Student: The target is a histidine-containing protein, classed as a transferase: MKCKVKLNTINDAGLFVAKCGEYKDVDIDYVYSRYTIDAKSIMGILSTSLDKECVVNFLSDDEKLCNQFKEDIRLWIVEE

The starting design is a 70-residue minibinder: SLLMERFKQHLREAKYYMPNYEEYAKIVKKDAKRFFKKKKEAAEDKEEVEKEYEEFLKVFDEIVEEVLNQ

A model of the two together, with the target as the first chain:
Amino acid sequence: MKCKVKLNTINDAGLFVAKCGEYKDVDIDYVYSRYTIDAKSIMGILSTSLDKECVVNFLSDDEKLCNQFKEDIRLWIVEE
Amino acid sequence: SLLMERFKQHLREAKYYMPNYEEYAKIVKKDAKRFFKKKKEAAEDKEEVEKEYEEFLKVFDEIVEEVLNQ
Repeated sequence: MKCKVKLNTINDAGLFVAKCGEYKDVDIDYVYSRYTIDAKSIMGILSTSLDKECVVNFLSDDEKLCNQFKEDIRLWIVEE
Repeated sequence: SLLMERFKQHLREAKYYMPNYEEYAKIVKKDAKRFFKKKKEAAEDKEEVEKEYEEFLKVFDEIVEEVLNQ
């Protein structure tokens, strides 16, 4: 599952990474420009330019988990 | 540095929403070790990256102590 997100503040980045960490069995990619970053890495996320639209790739085929994750991060989702 | 300032802010803010701050701090320290290892591997000036990591660890310890003493 892919969605577009925008993390505007350090607090948003922290909350987002913390939420991603709750999905221990799912790899989650944060795609910043041409770089693929581990969405569970606070150091990785803070090293990017915040306040830019990035793609989050939730690497699961489980529809229930995908829907739960989308709900969990809904405040940061940007419509395409 | 910009990363260092963002990191300080994050560590101070995280106490308000992380249920076990001490456990979280350990997770962050491990994440930072991996981050700087990768940065050093890619860097032309590996000594500069190592100095950056050492400064990070000093600041990390200072902020965590500050947070735990509030």

Where do they meet?

Tutor: At a mostly helical patch. Binder F7, A32, F35, F36 and F56, drawn from three helices, surround target M43. Binder D31 hydrogen-bonds to target S41 and the backbone of target I42 and M43, while helix 1 runs past target I10, N11 and L46. All structures and binding outcomes here are computed, not measured.

Student: What does R6→K/A42→P do?

Tutor: It comes out ahead in the prediction and becomes the current lead. In helix 1, lysine keeps arginine's contact with target I10 and its hydrogen bonds to the backbone of target L46 and T48, but leaves target L50. Binder position 42, in helix 2, has no steady target contact either way. The contacts don't explain the gain.

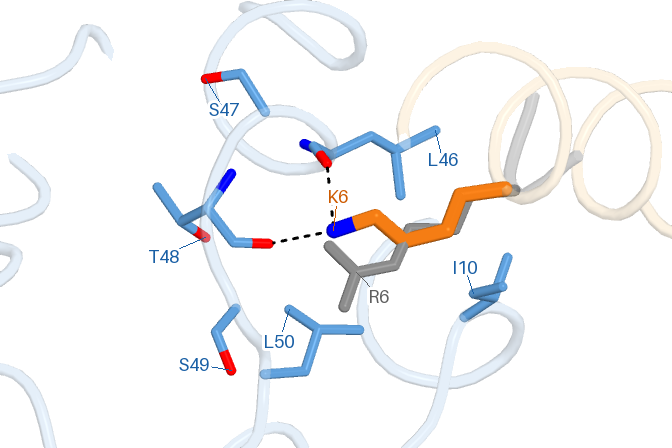
R6→K near target I10, L46, T48 and L50, with the old side chain gray, the new one orange and the target blue. Each close-up shows one of several predicted models, with close polar atoms joined by dashes; a bond that most other predictions lack is treated as absent in the text.

Student: And K6→L/Y17→R/A32→S?

Tutor: That falls far behind, with no reliably modelled complex. Leucine cannot make K6's side-chain hydrogen bonds, arginine puts a charge where Y17 lay against target G14 and L15, and serine adds polarity beside target M43. Any of these could contribute.

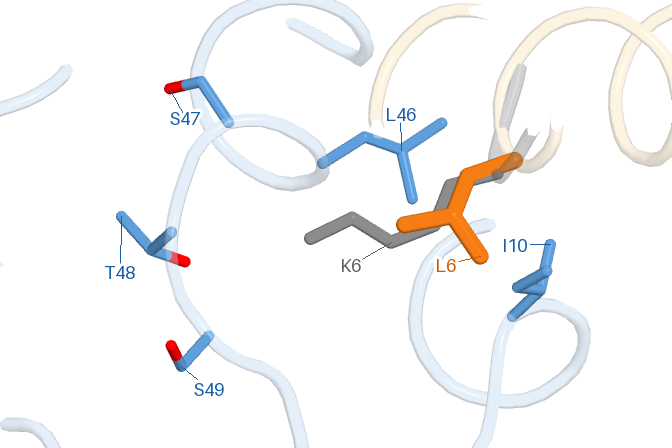
K6→L beside target I10, L46 and T48.

Student: What about Q9→M/F35→L?

Tutor: The prediction puts it far behind and cannot place the binder with confidence. In the current lead, Q9 touches target I10, and F35 in helix 2 covers target M43, G44 and S47. Glycine leaves room for a flat ring, which leucine may replace poorly, though the two mutations aren't separated.

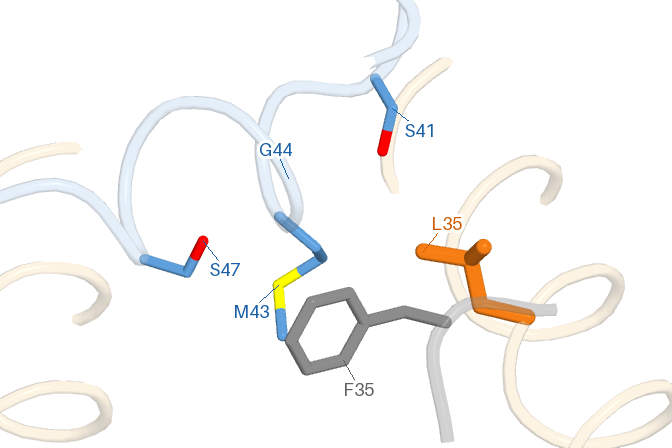
F35→L near target M43, G44 and S47.

Student: How does L3→M/D31→E/F36→V fare?

Tutor: Far behind, and its placement is uncertain. Glutamate keeps D31's charge, but its extra length may spoil the hydrogen bonds around target S41. Valine offers target M43 less surface than F36, and methionine reshapes the side chain resting on target L46 and S47.

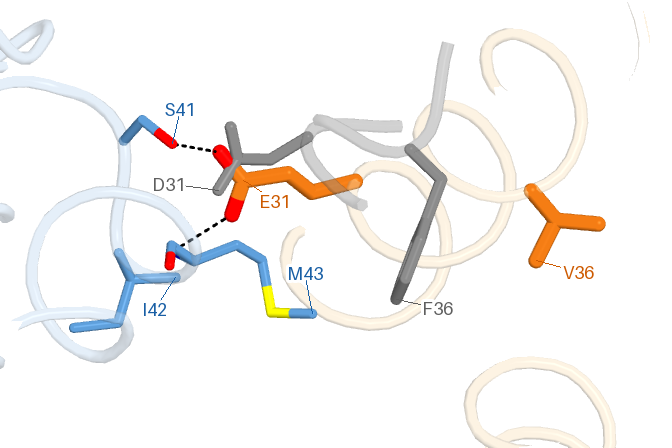
D31→E/F36→V beside target S41, I42 and M43.

Student: And the step K6→L/F7→V/H10→L?

Tutor: It comes out about level, so the current lead stays. L6 keeps target I10 but loses the backbone hydrogen bonds, V7 still reaches target M43, and binder L10 touches target I10 and I42 instead of I42 and L46. Binder L3 gains target M43 as F36 loses it. New hydrophobic contacts may offset the lost bonds, and leucine at position 6 is evidently tolerable in this company.

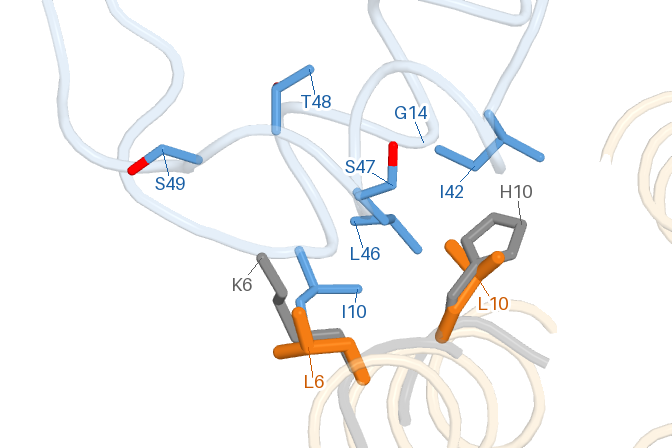
H10→L/K6→L near target I10, I42 and L46.

Student: What happens with E13→I/A32→D?

Tutor: It lands far behind, without a trustworthy binding geometry. Isoleucine cannot reproduce E13's hydrogen bond to the backbone of target N11. Aspartate brings a charge against the hydrophobic side chain of target M43, where shedding water is probably costly.

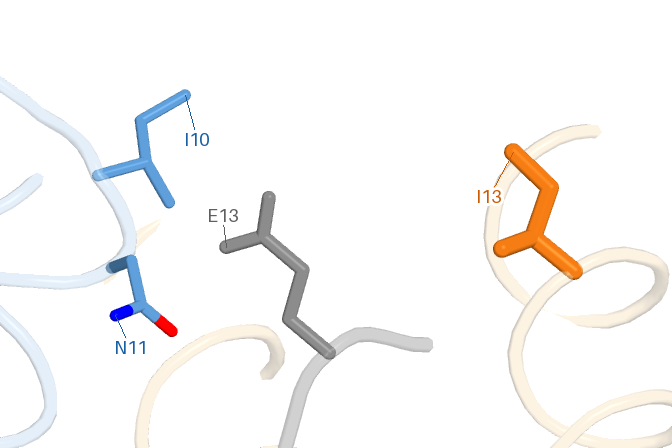
E13→I near target I10 and N11, with the variant laid onto the earlier design's pose.

Student: What about Y17→L/A32→F/F35→Q?

Tutor: It comes out far behind in the prediction. L17 touches target N11 rather than G14 and L15, and F32 still meets target M43. Q35 gains a hydrogen bond to target S41 but gives up target G44 and S47. The new bond may not repay the lost aromatic cover, or F32 may be too bulky.

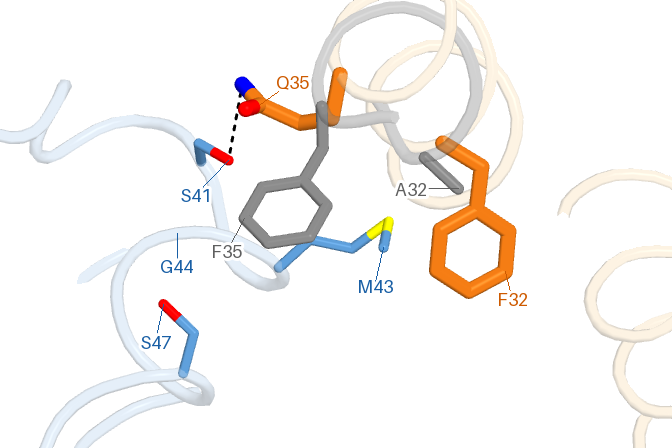
F35→Q/A32→F beside target S41, M43, G44 and S47.

Student: And L3→S/F7→L/Q9→W?

Tutor: This step trails far behind. S3 loses leucine's hold on target L46 and S47, L7 only grazes target M43, and W9 stays on target I10. Binder S1 and L2 pick up contacts, but E13 leaves target N11. Thinner hydrophobic packing along helix 1 is a plausible cause.

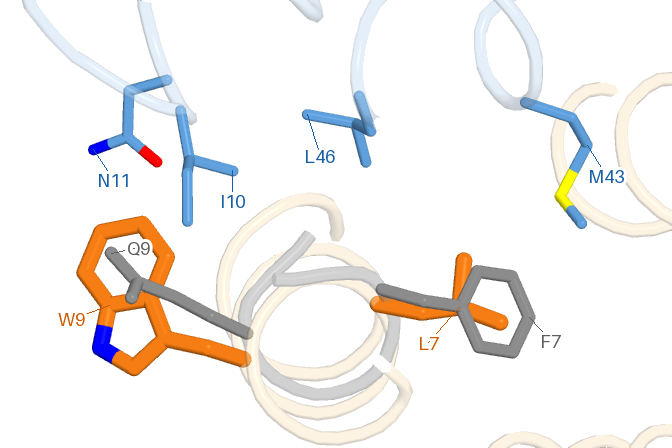
Q9→W/F7→L near target I10, N11, M43 and L46.

Student: How about K6→N/H10→Y/Y17→Q?

Tutor: The prediction leaves it far behind. The shorter N6 keeps the hydrogen bond to target L46 but not T48. Binder Y10 adds target I10 and G14 to histidine's contacts, yet Q17 moves from target G14 and L15 to N11, which binder E13 loses. Broader contact at one position may be unsettling its neighbours.

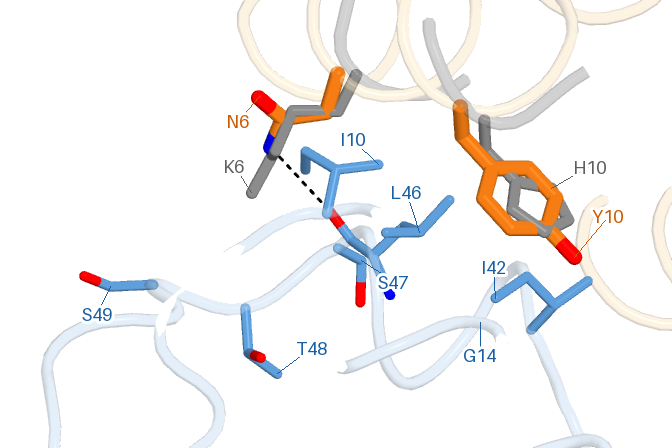
H10→Y/K6→N beside target I10, G14, I42, L46 and T48.

Student: What does R12→Y/E65→K do?

Tutor: It comes out ahead, and both mutations enter the current lead. Neither position 12 in helix 1 nor position 65 in helix 3 steadily touches the target, before or after, so the contacts offer no explanation.

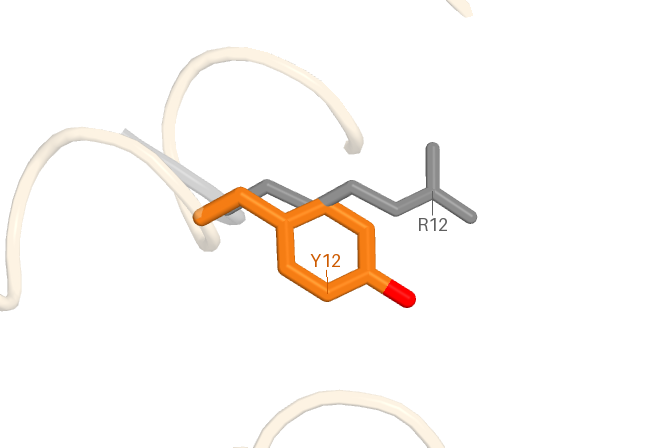
R12→Y, with no target residue close enough to be drawn.

Student: And A32→L/P42→E/F60→H?

Tutor: That moves ahead in the prediction and becomes the current lead. L32 meets target M43 as alanine did, but with a larger hydrophobic side chain, and binder L3 now reaches that methionine too. Binder positions 42 and 60 still lack steady target contact. A snugger pocket is a reasonable inference, though leucine's share isn't isolated.

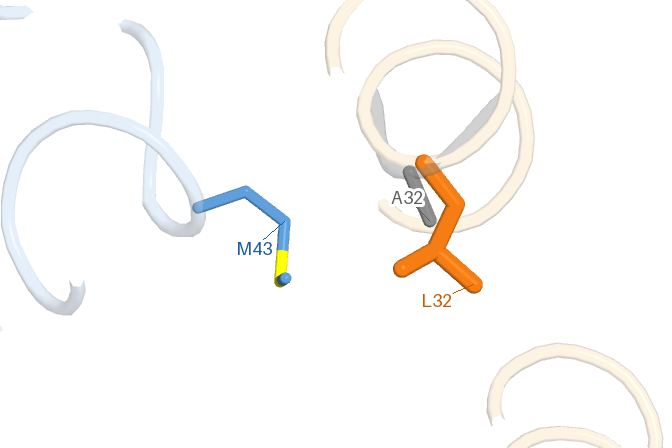
A32→L beside target M43.

Student: What about M18→A/D31→S?

Tutor: It drops far behind. In the binder's loop, alanine loses M18's faint contact with target A18. S31 still hydrogen-bonds to target S41 and the M43 backbone, but loses aspartate's packing and its bond to target I42, while binder F36 leaves target M43. A hydroxyl probably cannot serve as many backbone NH groups as a carboxylate.

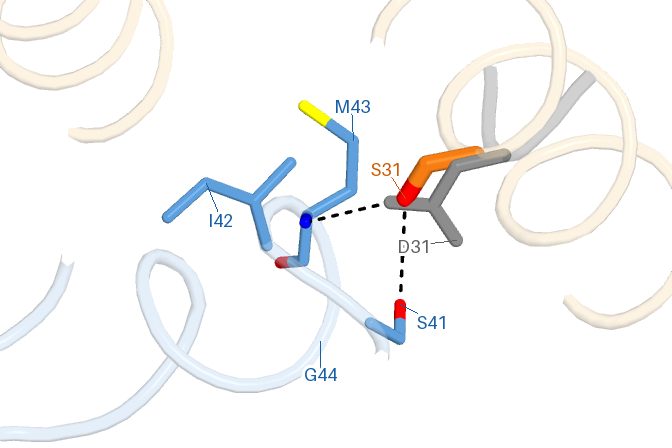
D31→S near target S41, I42 and M43.

Student: How does M18→I/K65→E fare?

Tutor: Roughly even, so the current lead is kept. Isoleucine brushes target A18 just as methionine does, and binder position 65 stays out of the interface. This hints that K65 mattered little to the earlier gain, unless the two mutations here cancel.

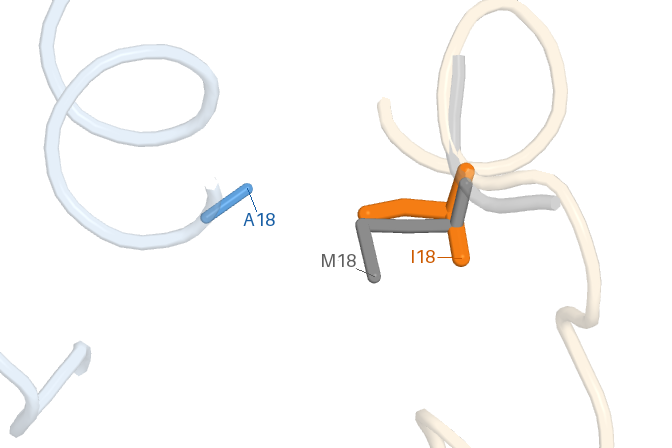
M18→I beside target A18.

Student: And Y24→F/L32→V/F35→R?

Tutor: It comes out far behind. F24 loses tyrosine's light touch on target I42. V32 and R35 both reach target M43, but arginine doesn't cover target G44 and S47, and binder L3 and F36 lose the methionine. A smaller side chain and a new charge probably loosen the pocket.

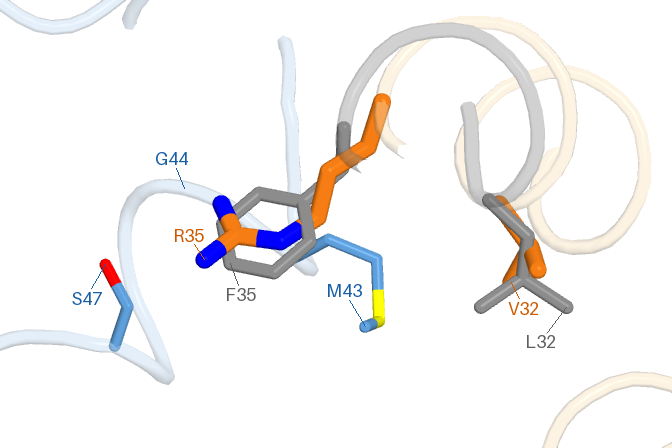
F35→R/L32→V near target M43, G44 and S47.

Student: What happens with E13→Q/D31→A?

Tutor: The prediction places it far behind. Q13 preserves glutamate's contacts with target N11, including the backbone hydrogen bond. A31 loses all of aspartate's hydrogen bonds and only skims target I42 and M43, which also lose binder V28 and F36, respectively. That points to D31→A as the likelier cause.

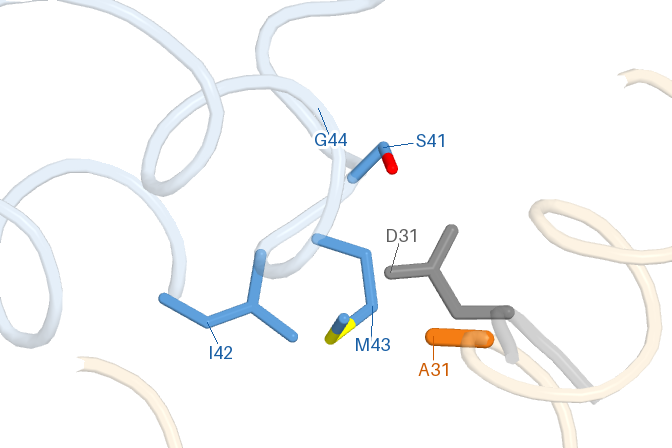
D31→A beside target S41, I42 and M43.

Student: And L3→A/V28→L/F36→S?

Tutor: It falls far behind, with no dependable model of the complex. Alanine shortens the side chain that spanned target M43, L46 and S47, and serine removes a ring from beside target M43. Leucine might also crowd target I42, where V28 fitted.

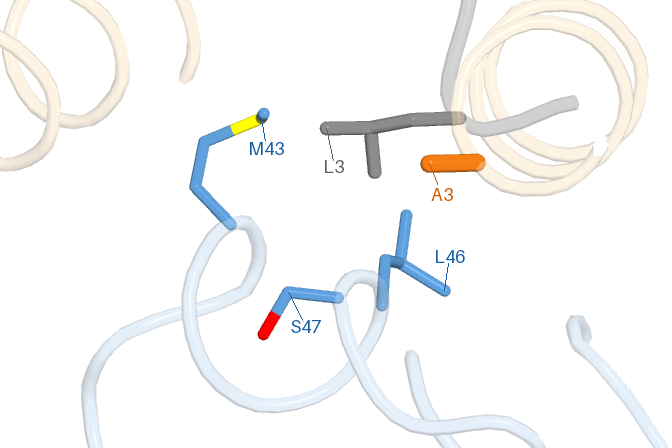
L3→A near target M43, L46 and S47.

Student: Which design is best overall?

Tutor: The current lead, which comes out far ahead of the start in the prediction and has a confidently modelled interface. It carries R6→K/R12→Y/A32→L/A42→E/F60→H/E65→K: SLLMEKFKQHLYEAKYYMPNYEEYAKIVKKDLKRFFKKKKEEAEDKEEVEKEYEEFLKVHDEIVKEVLNQ

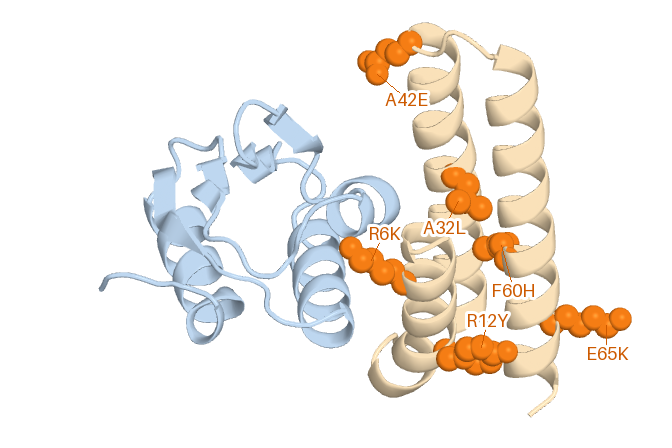
The whole final complex, with the target pale blue, the binder pale orange and side chains that differ from the start as orange spheres.

Student: So what does this target want from a binder?

Tutor: The predictions favor a hydrophobic pocket around target M43, built from binder L3, F7, L32, F35, F36 and F56, with the F35 ring extending over target G44 and S47. Beside it, they favor aspartate at binder position 31, bonding to target S41 and the neighbouring backbone. Along helix 1, the best design keeps a hydrogen-bonding side chain at 13 for target N11 and tyrosine at 17 against target G14 and L15. Binder positions 6, 7 and 10 look more flexible, since they accept aliphatic replacements together.

Because the mutations come in groups, advice on any single position is an inference. Still, the predictions argue against shrinking L3 or F36, putting a polar or charged residue at 32, replacing the ring at 17 or 35, or swapping D31 for something longer or uncharged.